# Shaping a minibinder for a 5'-deoxynucleotidase

The target is a 5'-deoxynucleotidase, an enzyme that removes the phosphate from deoxynucleoside monophosphates.

Target sequence: MSHFFAYISRLRWIKRWGLMRNAIDENVATHSWEVATLAHALALIRNEQFGGSVNADRIAAAALYHDATEVITGDLPTPVKYHSKVMRQAFGDIEHKAEAELLALLPPHLQKVFAPYVQESALGEEEKKLIKAADRLSAWLKCRAEVAAGNREFEPATAQIHRRLTEETLPEVAYFLEVFAPSYDQPLDNLLG

The binder is a 63-residue miniprotein with two helices.

Starting sequence: HMTPLSREEYRQELEMLLIASQQRQQYFIDEAAAGRDVPPNLEYVALFTTFIAHFQEELRALD

The two are predicted to dock like this:
Amino acid sequence: MSHFFAYISRLRWIKRWGLMRNAIDENVATHSWEVATLAHALALIRNEQFGGSVNADRIAAAALYHDATEVITGDLPTPVKYHSKVMRQAFGDIEHKAEAELLALLPPHLQKVFAPYVQESALGEEEKKLIKAADRLSAWLKCRAEVAAGNREFEPATAQIHRRLTEETLPEVAYFLEVFAPSYDQPLDNLLG
Amino acid sequence: HMTPLSREEYRQELEMLLIASQQRQQYFIDEAAAGRDVPPNLEYVALFTTFIAHFQEELRALD
């Protein structure tokens, strides 16, 4: 018997933004879904509009698992993870151990085929960039939704994340911000009209 | 504003990071107390002790 997917299913119990007053609940499972759809979209846009040749389906599947280790480590705000070089190294070591522990829950013959999706080290540089960009984009969209709902607590985070998106912009991110992002604030009736 | 965060905004951020680290450390303490040692919960408790100490020192430096 393998407990791997029972562990993965616990991602829905890990609250994100736990130190903030949230109008919109987000857990790691719903976050992972959104990052996967955004990473898939960014990869498709890169290939279609900007001459890329990345494997969009591979990237989307890997993005579904990019935070799977949080069933062991819990979710911490990105500023904790990257506050200092010492913390980046220490948190990287924790995540590496957690990846190995998760993979060990699988039957031995499945560990090799799941490793490319669970282990960050299996990602190529361009795949990592797209998944990280999708993660930042998801965080920015969450912050904008909170601000639009009247939650001013998210205003500093919105500005900070937006600067990161624009400073390290991939062309596909810029395209998404121009073409898709503006409609996120609108009610459903406006989107259908 | 000449920096991304004011001194007071940075203090508030550090306080939130400290609380988050303490809450996560307590999870590993509780897991170890329950007799669960997969993952190595005491190792993680020790690691988060260093995070907590770093944040406490940074907060003191702002006083």

The site on the target comprises a loop from G74 to S84, the helices on either side of it, and a few residues from elsewhere in the chain. All structures and binding effects described here are computed predictions, not measurements.

Each variant is built on the current lead, the best design so far, and compared with it. The first lead is the starting design, which has no reliably predicted position on the target.

## 1. E13Y

Upon the E13Y substitution, the complex is predicted to form about as readily as before. An acid on the binder's first helix becomes an aromatic ring, but neither version settles into a dependable pose, so there are no contacts to compare. The starting design remains the lead.

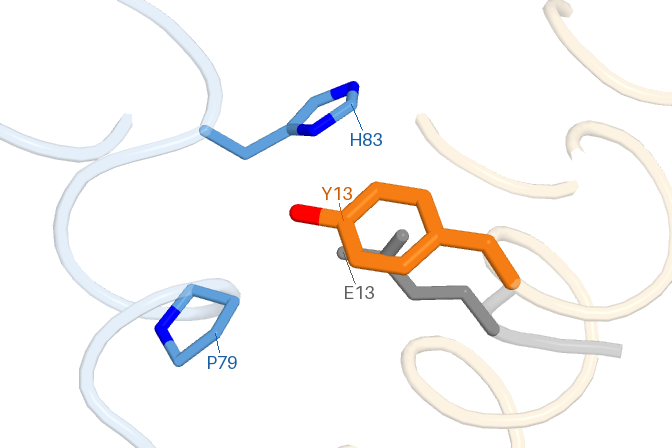
E13Y near target P79 and H83, with the old side chain in gray, the new one in orange and target residues in blue. These views use one predicted model apiece and draw its polar contacts as dashes; only those that persist from model to model count as bonds in the text.

## 2. Y10T

For the Y10T variant, the predicted strength of binding stays about level. Threonine is much smaller than the tyrosine it replaces on the first helix, and the binder's placement is uncertain with either. Y10 stays.

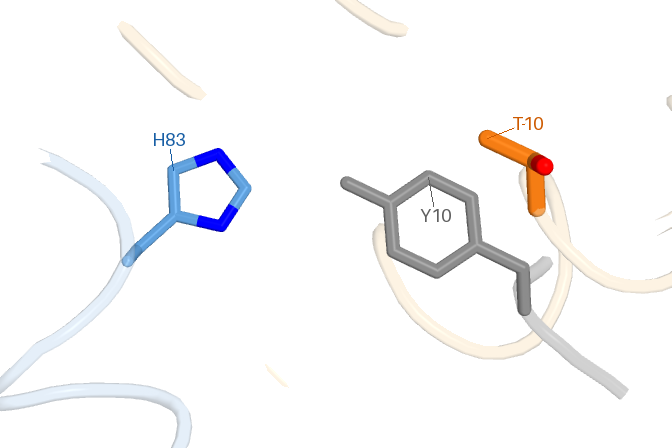
Y10T beside target H83.

## 3. L17F

What L17F does to predicted binding is strengthen it. The binder now takes a defined pose, with F17 on its first helix lying against target loop residues P77, T78 and P79. Aromatic rings pack well on prolines, so the broad face of phenylalanine plausibly supplies an anchor that leucine does not. This variant becomes the current lead.

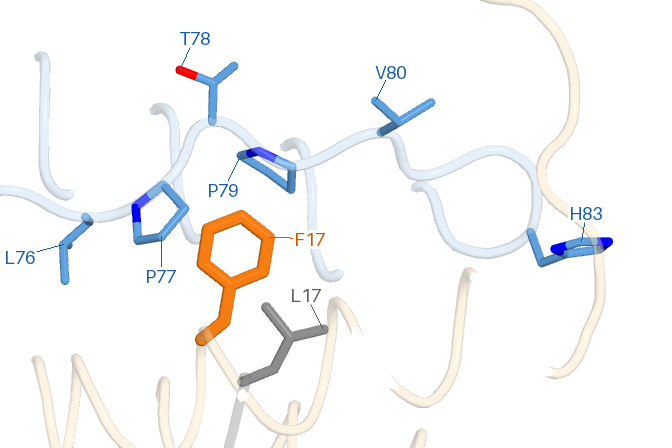
L17F with the target loop, including P77, T78 and P79.

## 4. L5I

With L5I, the modelled complex forms about as readily. Near the start of the first helix, leucine touches target V80, Y82 and Q160, while isoleucine reaches only Y82. Binder F51 also loses touch with target M87. These contacts seem to matter little here, and the lead keeps L5.

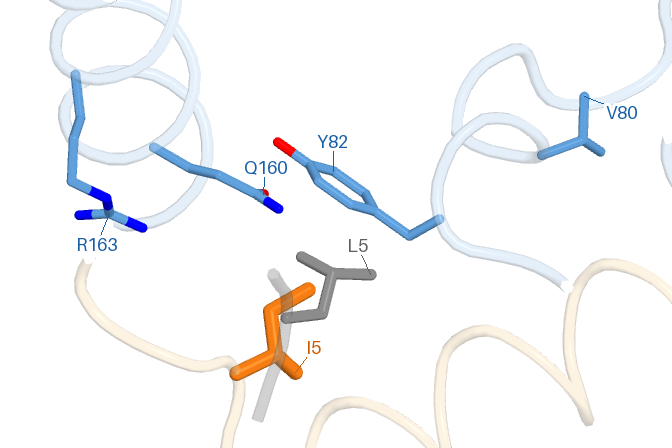
L5I among target V80, Y82, Q160 and R163.

## 5. F51L

For the F51L variant, the computed strength of binding grows. Phenylalanine on the second helix rests on target M87, A90, F91 and I94, and leucine keeps all but M87. The smaller side chain may fit this hydrophobic patch more comfortably, though the contacts alone do not explain the gain. F51L is carried forward.

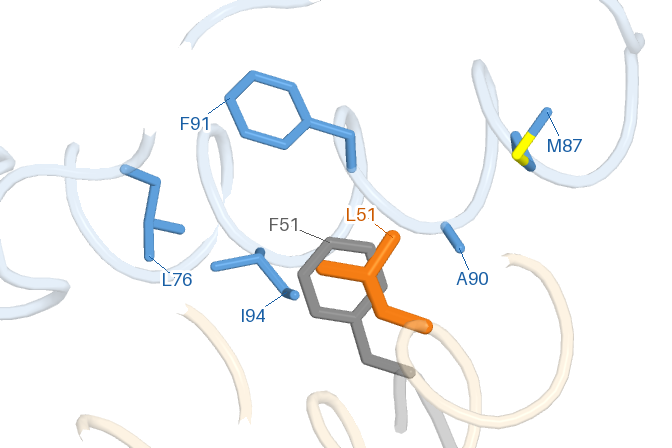
F51L facing target L76, M87, A90, F91 and I94.

## 6. E43W

E43W weakens predicted binding sharply. Glutamate on the second helix lies against target K97 and forms a salt bridge with it. With tryptophan, the binder can no longer be placed reliably. Trading a charge pair for a bulky ring may be more than this particular lead can absorb, but without a pose the cause is uncertain. E43 stays.

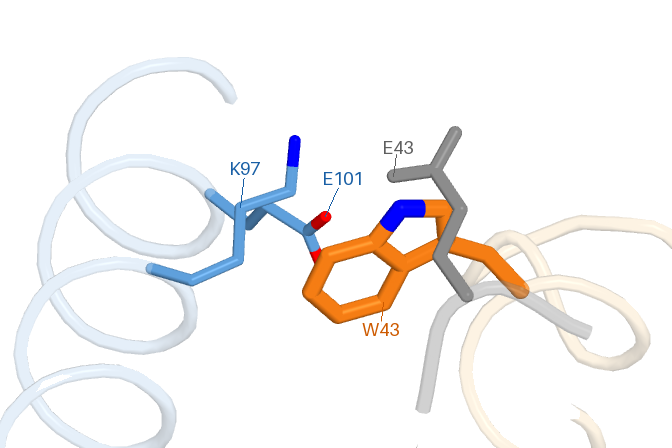
E43W near target K97 and E101.

## 7. P40R

Upon P40R, the complex is predicted to form far more readily. Proline, early in the second helix, simply touches target E101. Arginine keeps that contact and adds a salt bridge, a likely source of the gain.

Elsewhere, binder E9 meets target Q160, while binder M2 and P39 part from target R164 and I72, respectively. Binder Y44 also loses its hydrogen bond to the backbone of target A98. This variant becomes the current lead.

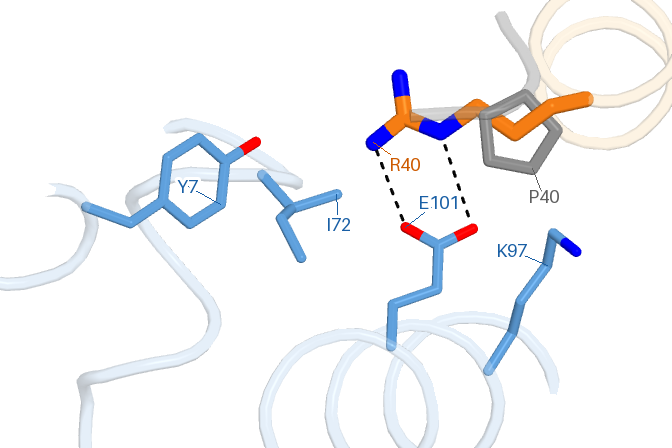
P40R with target Y7, I72, K97 and E101.

## 8. L51D

For the L51D variant, the expected strength of binding persists. Leucine's packing on target A90, F91 and I94 gives way to an aspartate that touches F91 and hydrogen-bonds to its backbone.

The whole pose shifts as well. Binder T3 gains hydrogen bonds to target E167 and binder L5 meets target H83, while binder E9 and E13 let go of target Q160 and binder M16 leaves target L19. This rearrangement may offset the usual cost of putting a charge against a hydrophobic patch. The lead keeps L51.

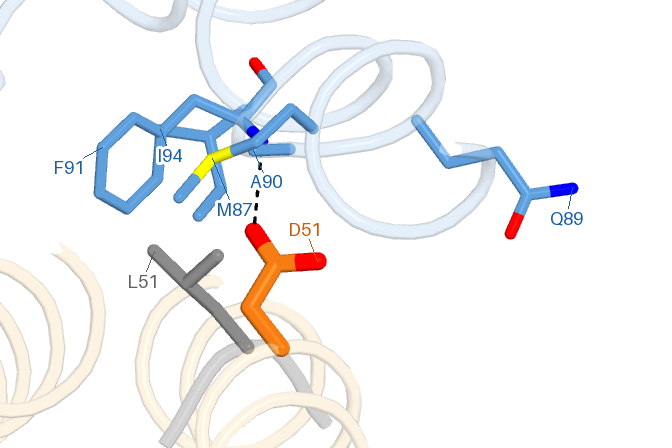
L51D facing target M87, Q89, A90, F91 and I94.

## 9. Y27F and R40N

Together, Y27F and R40N weaken predicted binding. Position 27, on the first helix, makes no lasting contact with the target as either residue. At position 40, asparagine hydrogen-bonds to target K97 and E101 but cannot form arginine's salt bridge. Binder F17 also slips off target L76 and F91, and target Q160 touches binder L5 in place of E9.

The missing charge pair is a reasonable suspect, although neither substitution is tested alone. Both are dropped.

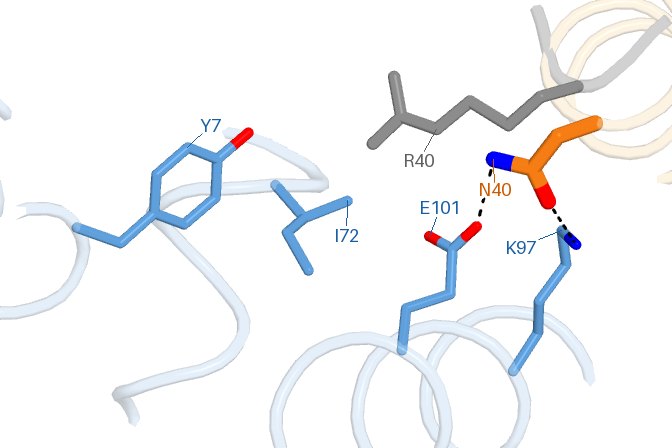
R40N with target Y7, I72, K97 and E101.

## 10. S6E

Upon S6E, the modelled complex forms more readily. Serine on the first helix has no consistent partner, and glutamate sits near target E167, a like charge that should repel it. The local contacts therefore do not explain the result.

The benefit may be indirect, since binder Y44 regains its hydrogen bond to the backbone of target A98 and binder F55 meets target Y82. S6E joins the lead.

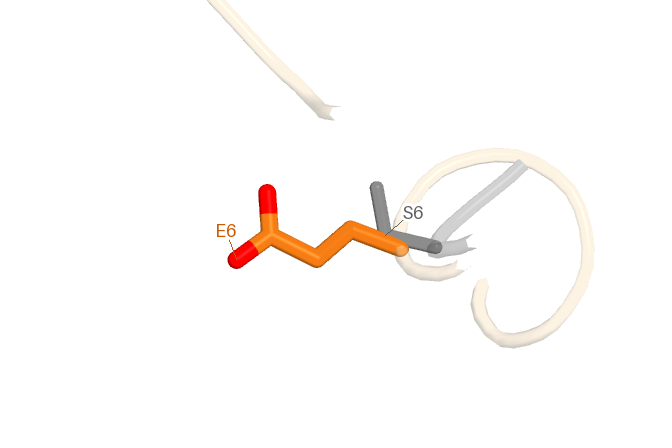
S6E, with no target residue near enough to be drawn.

## 11. Y10E

For the Y10E variant, the predicted strength of binding shrinks. Tyrosine only grazes target P79, K81, Y82, H83 and M87. Glutamate settles against H83 alone, and binder E6 moves away from target E167. A broad ring may suit this surface better than a charge, even when its contacts are light. The lead is unchanged.

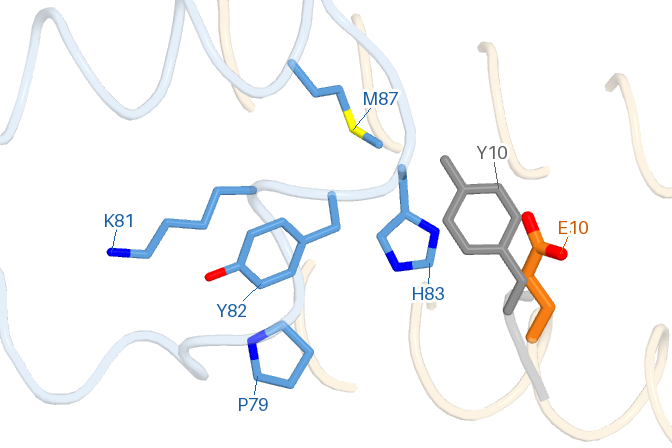
Y10E near target P79, K81, Y82, H83 and M87.

## 12. Y10D

What Y10D does to computed binding is weaken it. The short aspartate gives up tyrosine's light contacts and finds no stable ones of its own. Binder F17 loses target L76 and F91, and binder E6 again leaves the vicinity of target E167. Both acids fare poorly, which suggests that this position prefers a larger, uncharged side chain. Y10 stays.

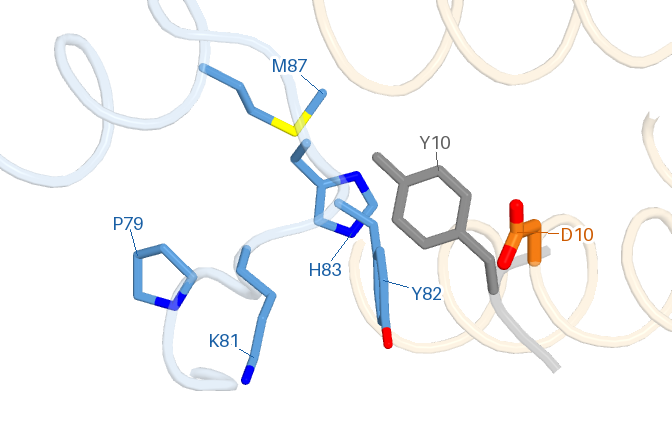
Y10D near target P79, K81, Y82, H83 and M87.

## 13. L47V

With L47V, the complex is expected to form far less readily. Leucine on the second helix spans target I94 and K97, whereas valine reaches only I94. Binder F48 picks up target T73, but binder F17 loses target L76 and F91, and binder R40 no longer packs against target E101.

Valine is shorter and less suited to helices, so this small substitution may loosen packing across both binder helices. The lead keeps L47.

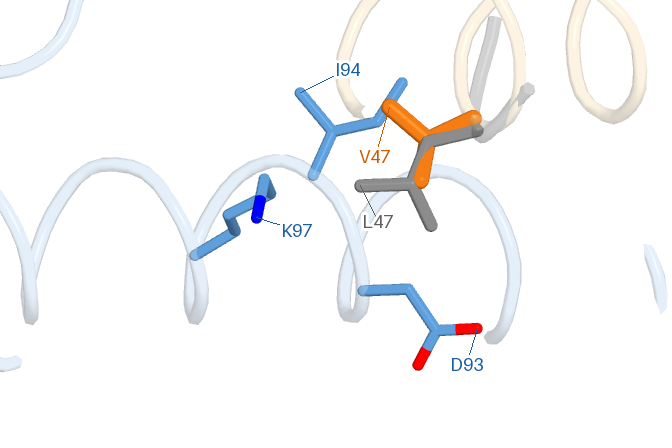
L47V beside target D93, I94 and K97.

## 14. H54Q and F55I

For the variant with H54Q and F55I, the modelled strength of binding grows. Both positions lie late in the second helix. Histidine touches target V86, and glutamine extends that contact to M87. Phenylalanine covers target P79, Y82 and M87, while isoleucine keeps only M87.

On the first helix, binder Y10 gains a hydrogen bond to the backbone of target H83, and binder L14 meets target M87. Less bulk may let that helix settle closer, but the credit cannot be divided between the substitutions. Both are carried forward.

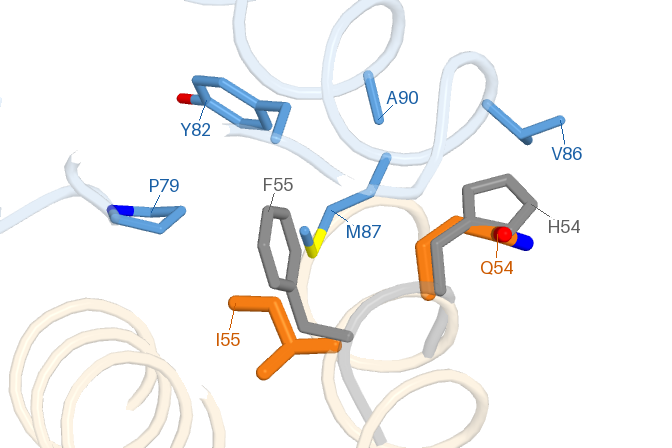
H54Q and F55I with target P79, Y82, V86, M87 and A90.

## 15. E43W

On the current lead, E43W leaves predicted binding about as it is. Tryptophan loses the salt bridge to target K97 but still lies against that residue.

The same substitution is very costly in variant 6. The lead has since acquired R40, E6, Q54 and I55, and its interface may now have enough support to spare this charge pair. With no clear gain, E43 stays.

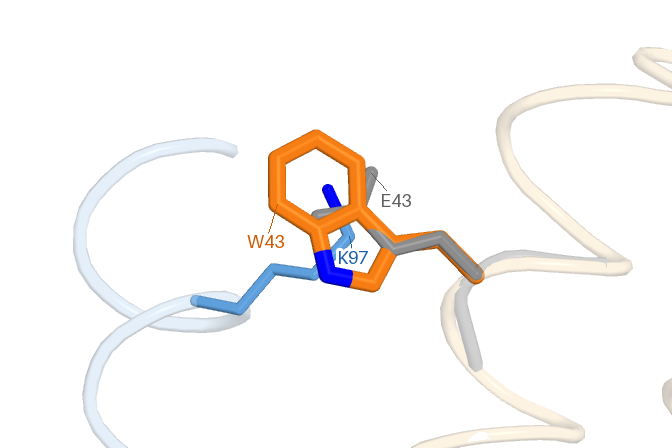
E43W beside target K97.

## 16. E13R

Upon E13R, the complex is predicted to form about as readily. Glutamate rests on target P79 and V80, hydrogen-bonding to the V80 backbone and to Q160. Arginine instead bonds to the backbone of target T78 and leans on Q160. A loop backbone offers both donors and acceptors, which may be why either charge finds a partner. The lead keeps E13.

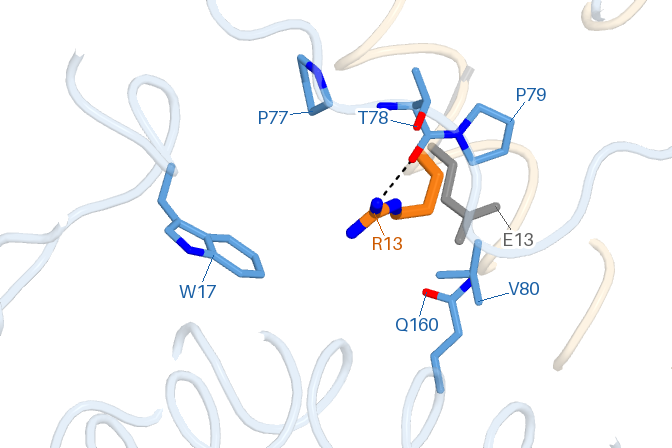
E13R with target W17, P77 through V80, and Q160.

## 17. Y10F

For the Y10F variant, the computed strength of binding holds. Phenylalanine preserves tyrosine's packing on target P79 and H83 but lacks the hydroxyl that bonds to the H83 backbone. The ring therefore appears to matter more than the hydrogen bond. The lead keeps Y10.

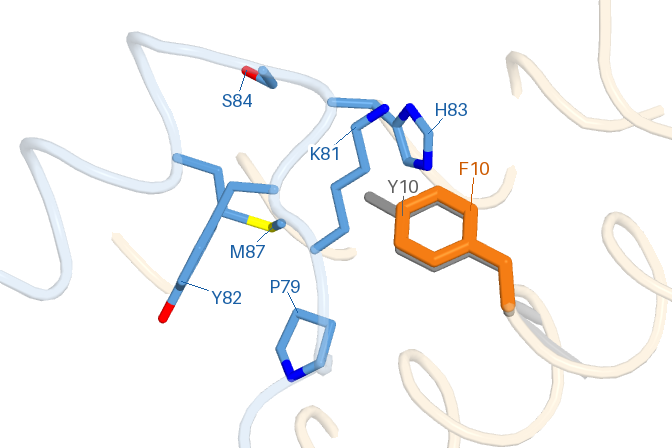
Y10F near target P79, K81 through S84, and M87.

## The best design

The best design overall is variant 14, which carries S6E, L17F, P40R, F51L, H54Q and F55I. It is predicted to bind far better than the start, and its interface is modelled with confidence.

Final sequence: HMTPLEREEYRQELEMFLIASQQRQQYFIDEAAAGRDVPRNLEYVALFTTLIAQIQEELRALD

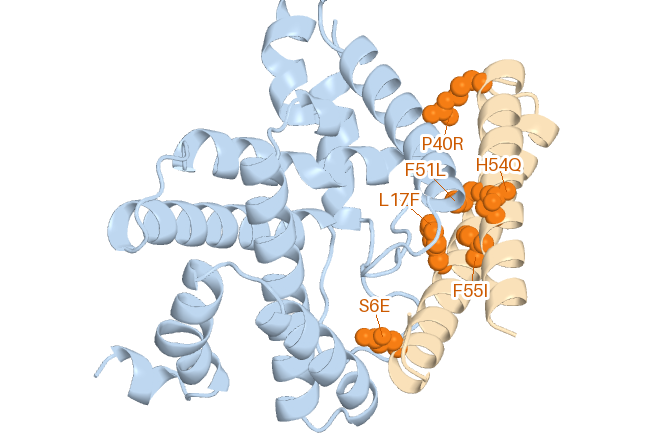
The whole final complex, with the target in pale blue, the binder in pale orange and side chains that differ from the start as orange spheres.

## What this target wants from a binder

Along the target's loop, the predictions favor aromatic rings on the binder's first helix. Binder F17 covers target L76 through P79 and reaches F91. At binder position 10, tyrosine or phenylalanine suits target P79 and H83. Removing that ring is neutral only in the starting design, which lacks a defined pose. Binder position 13 accepts a long polar side chain of either charge.

Along the target helix that follows the loop, they favor leucine at binder position 47, reaching both I94 and K97 of the target. At binder position 51, leucine outperforms phenylalanine, and aspartate is tolerated with a shifted pose. Binder Q54 and I55 are favored as a pair near target V86 and M87.

Among charged residues, the clearest preference is arginine at binder position 40, opposite target E101. Binder E43 pairs with target K97, though its importance depends on the rest of the design. Binder E6 is also favored, for reasons its own contacts leave unclear.

The predictions argue against acids at binder position 10, shortening binder L47 to valine and, less certainly, giving up the positive charge at binder position 40.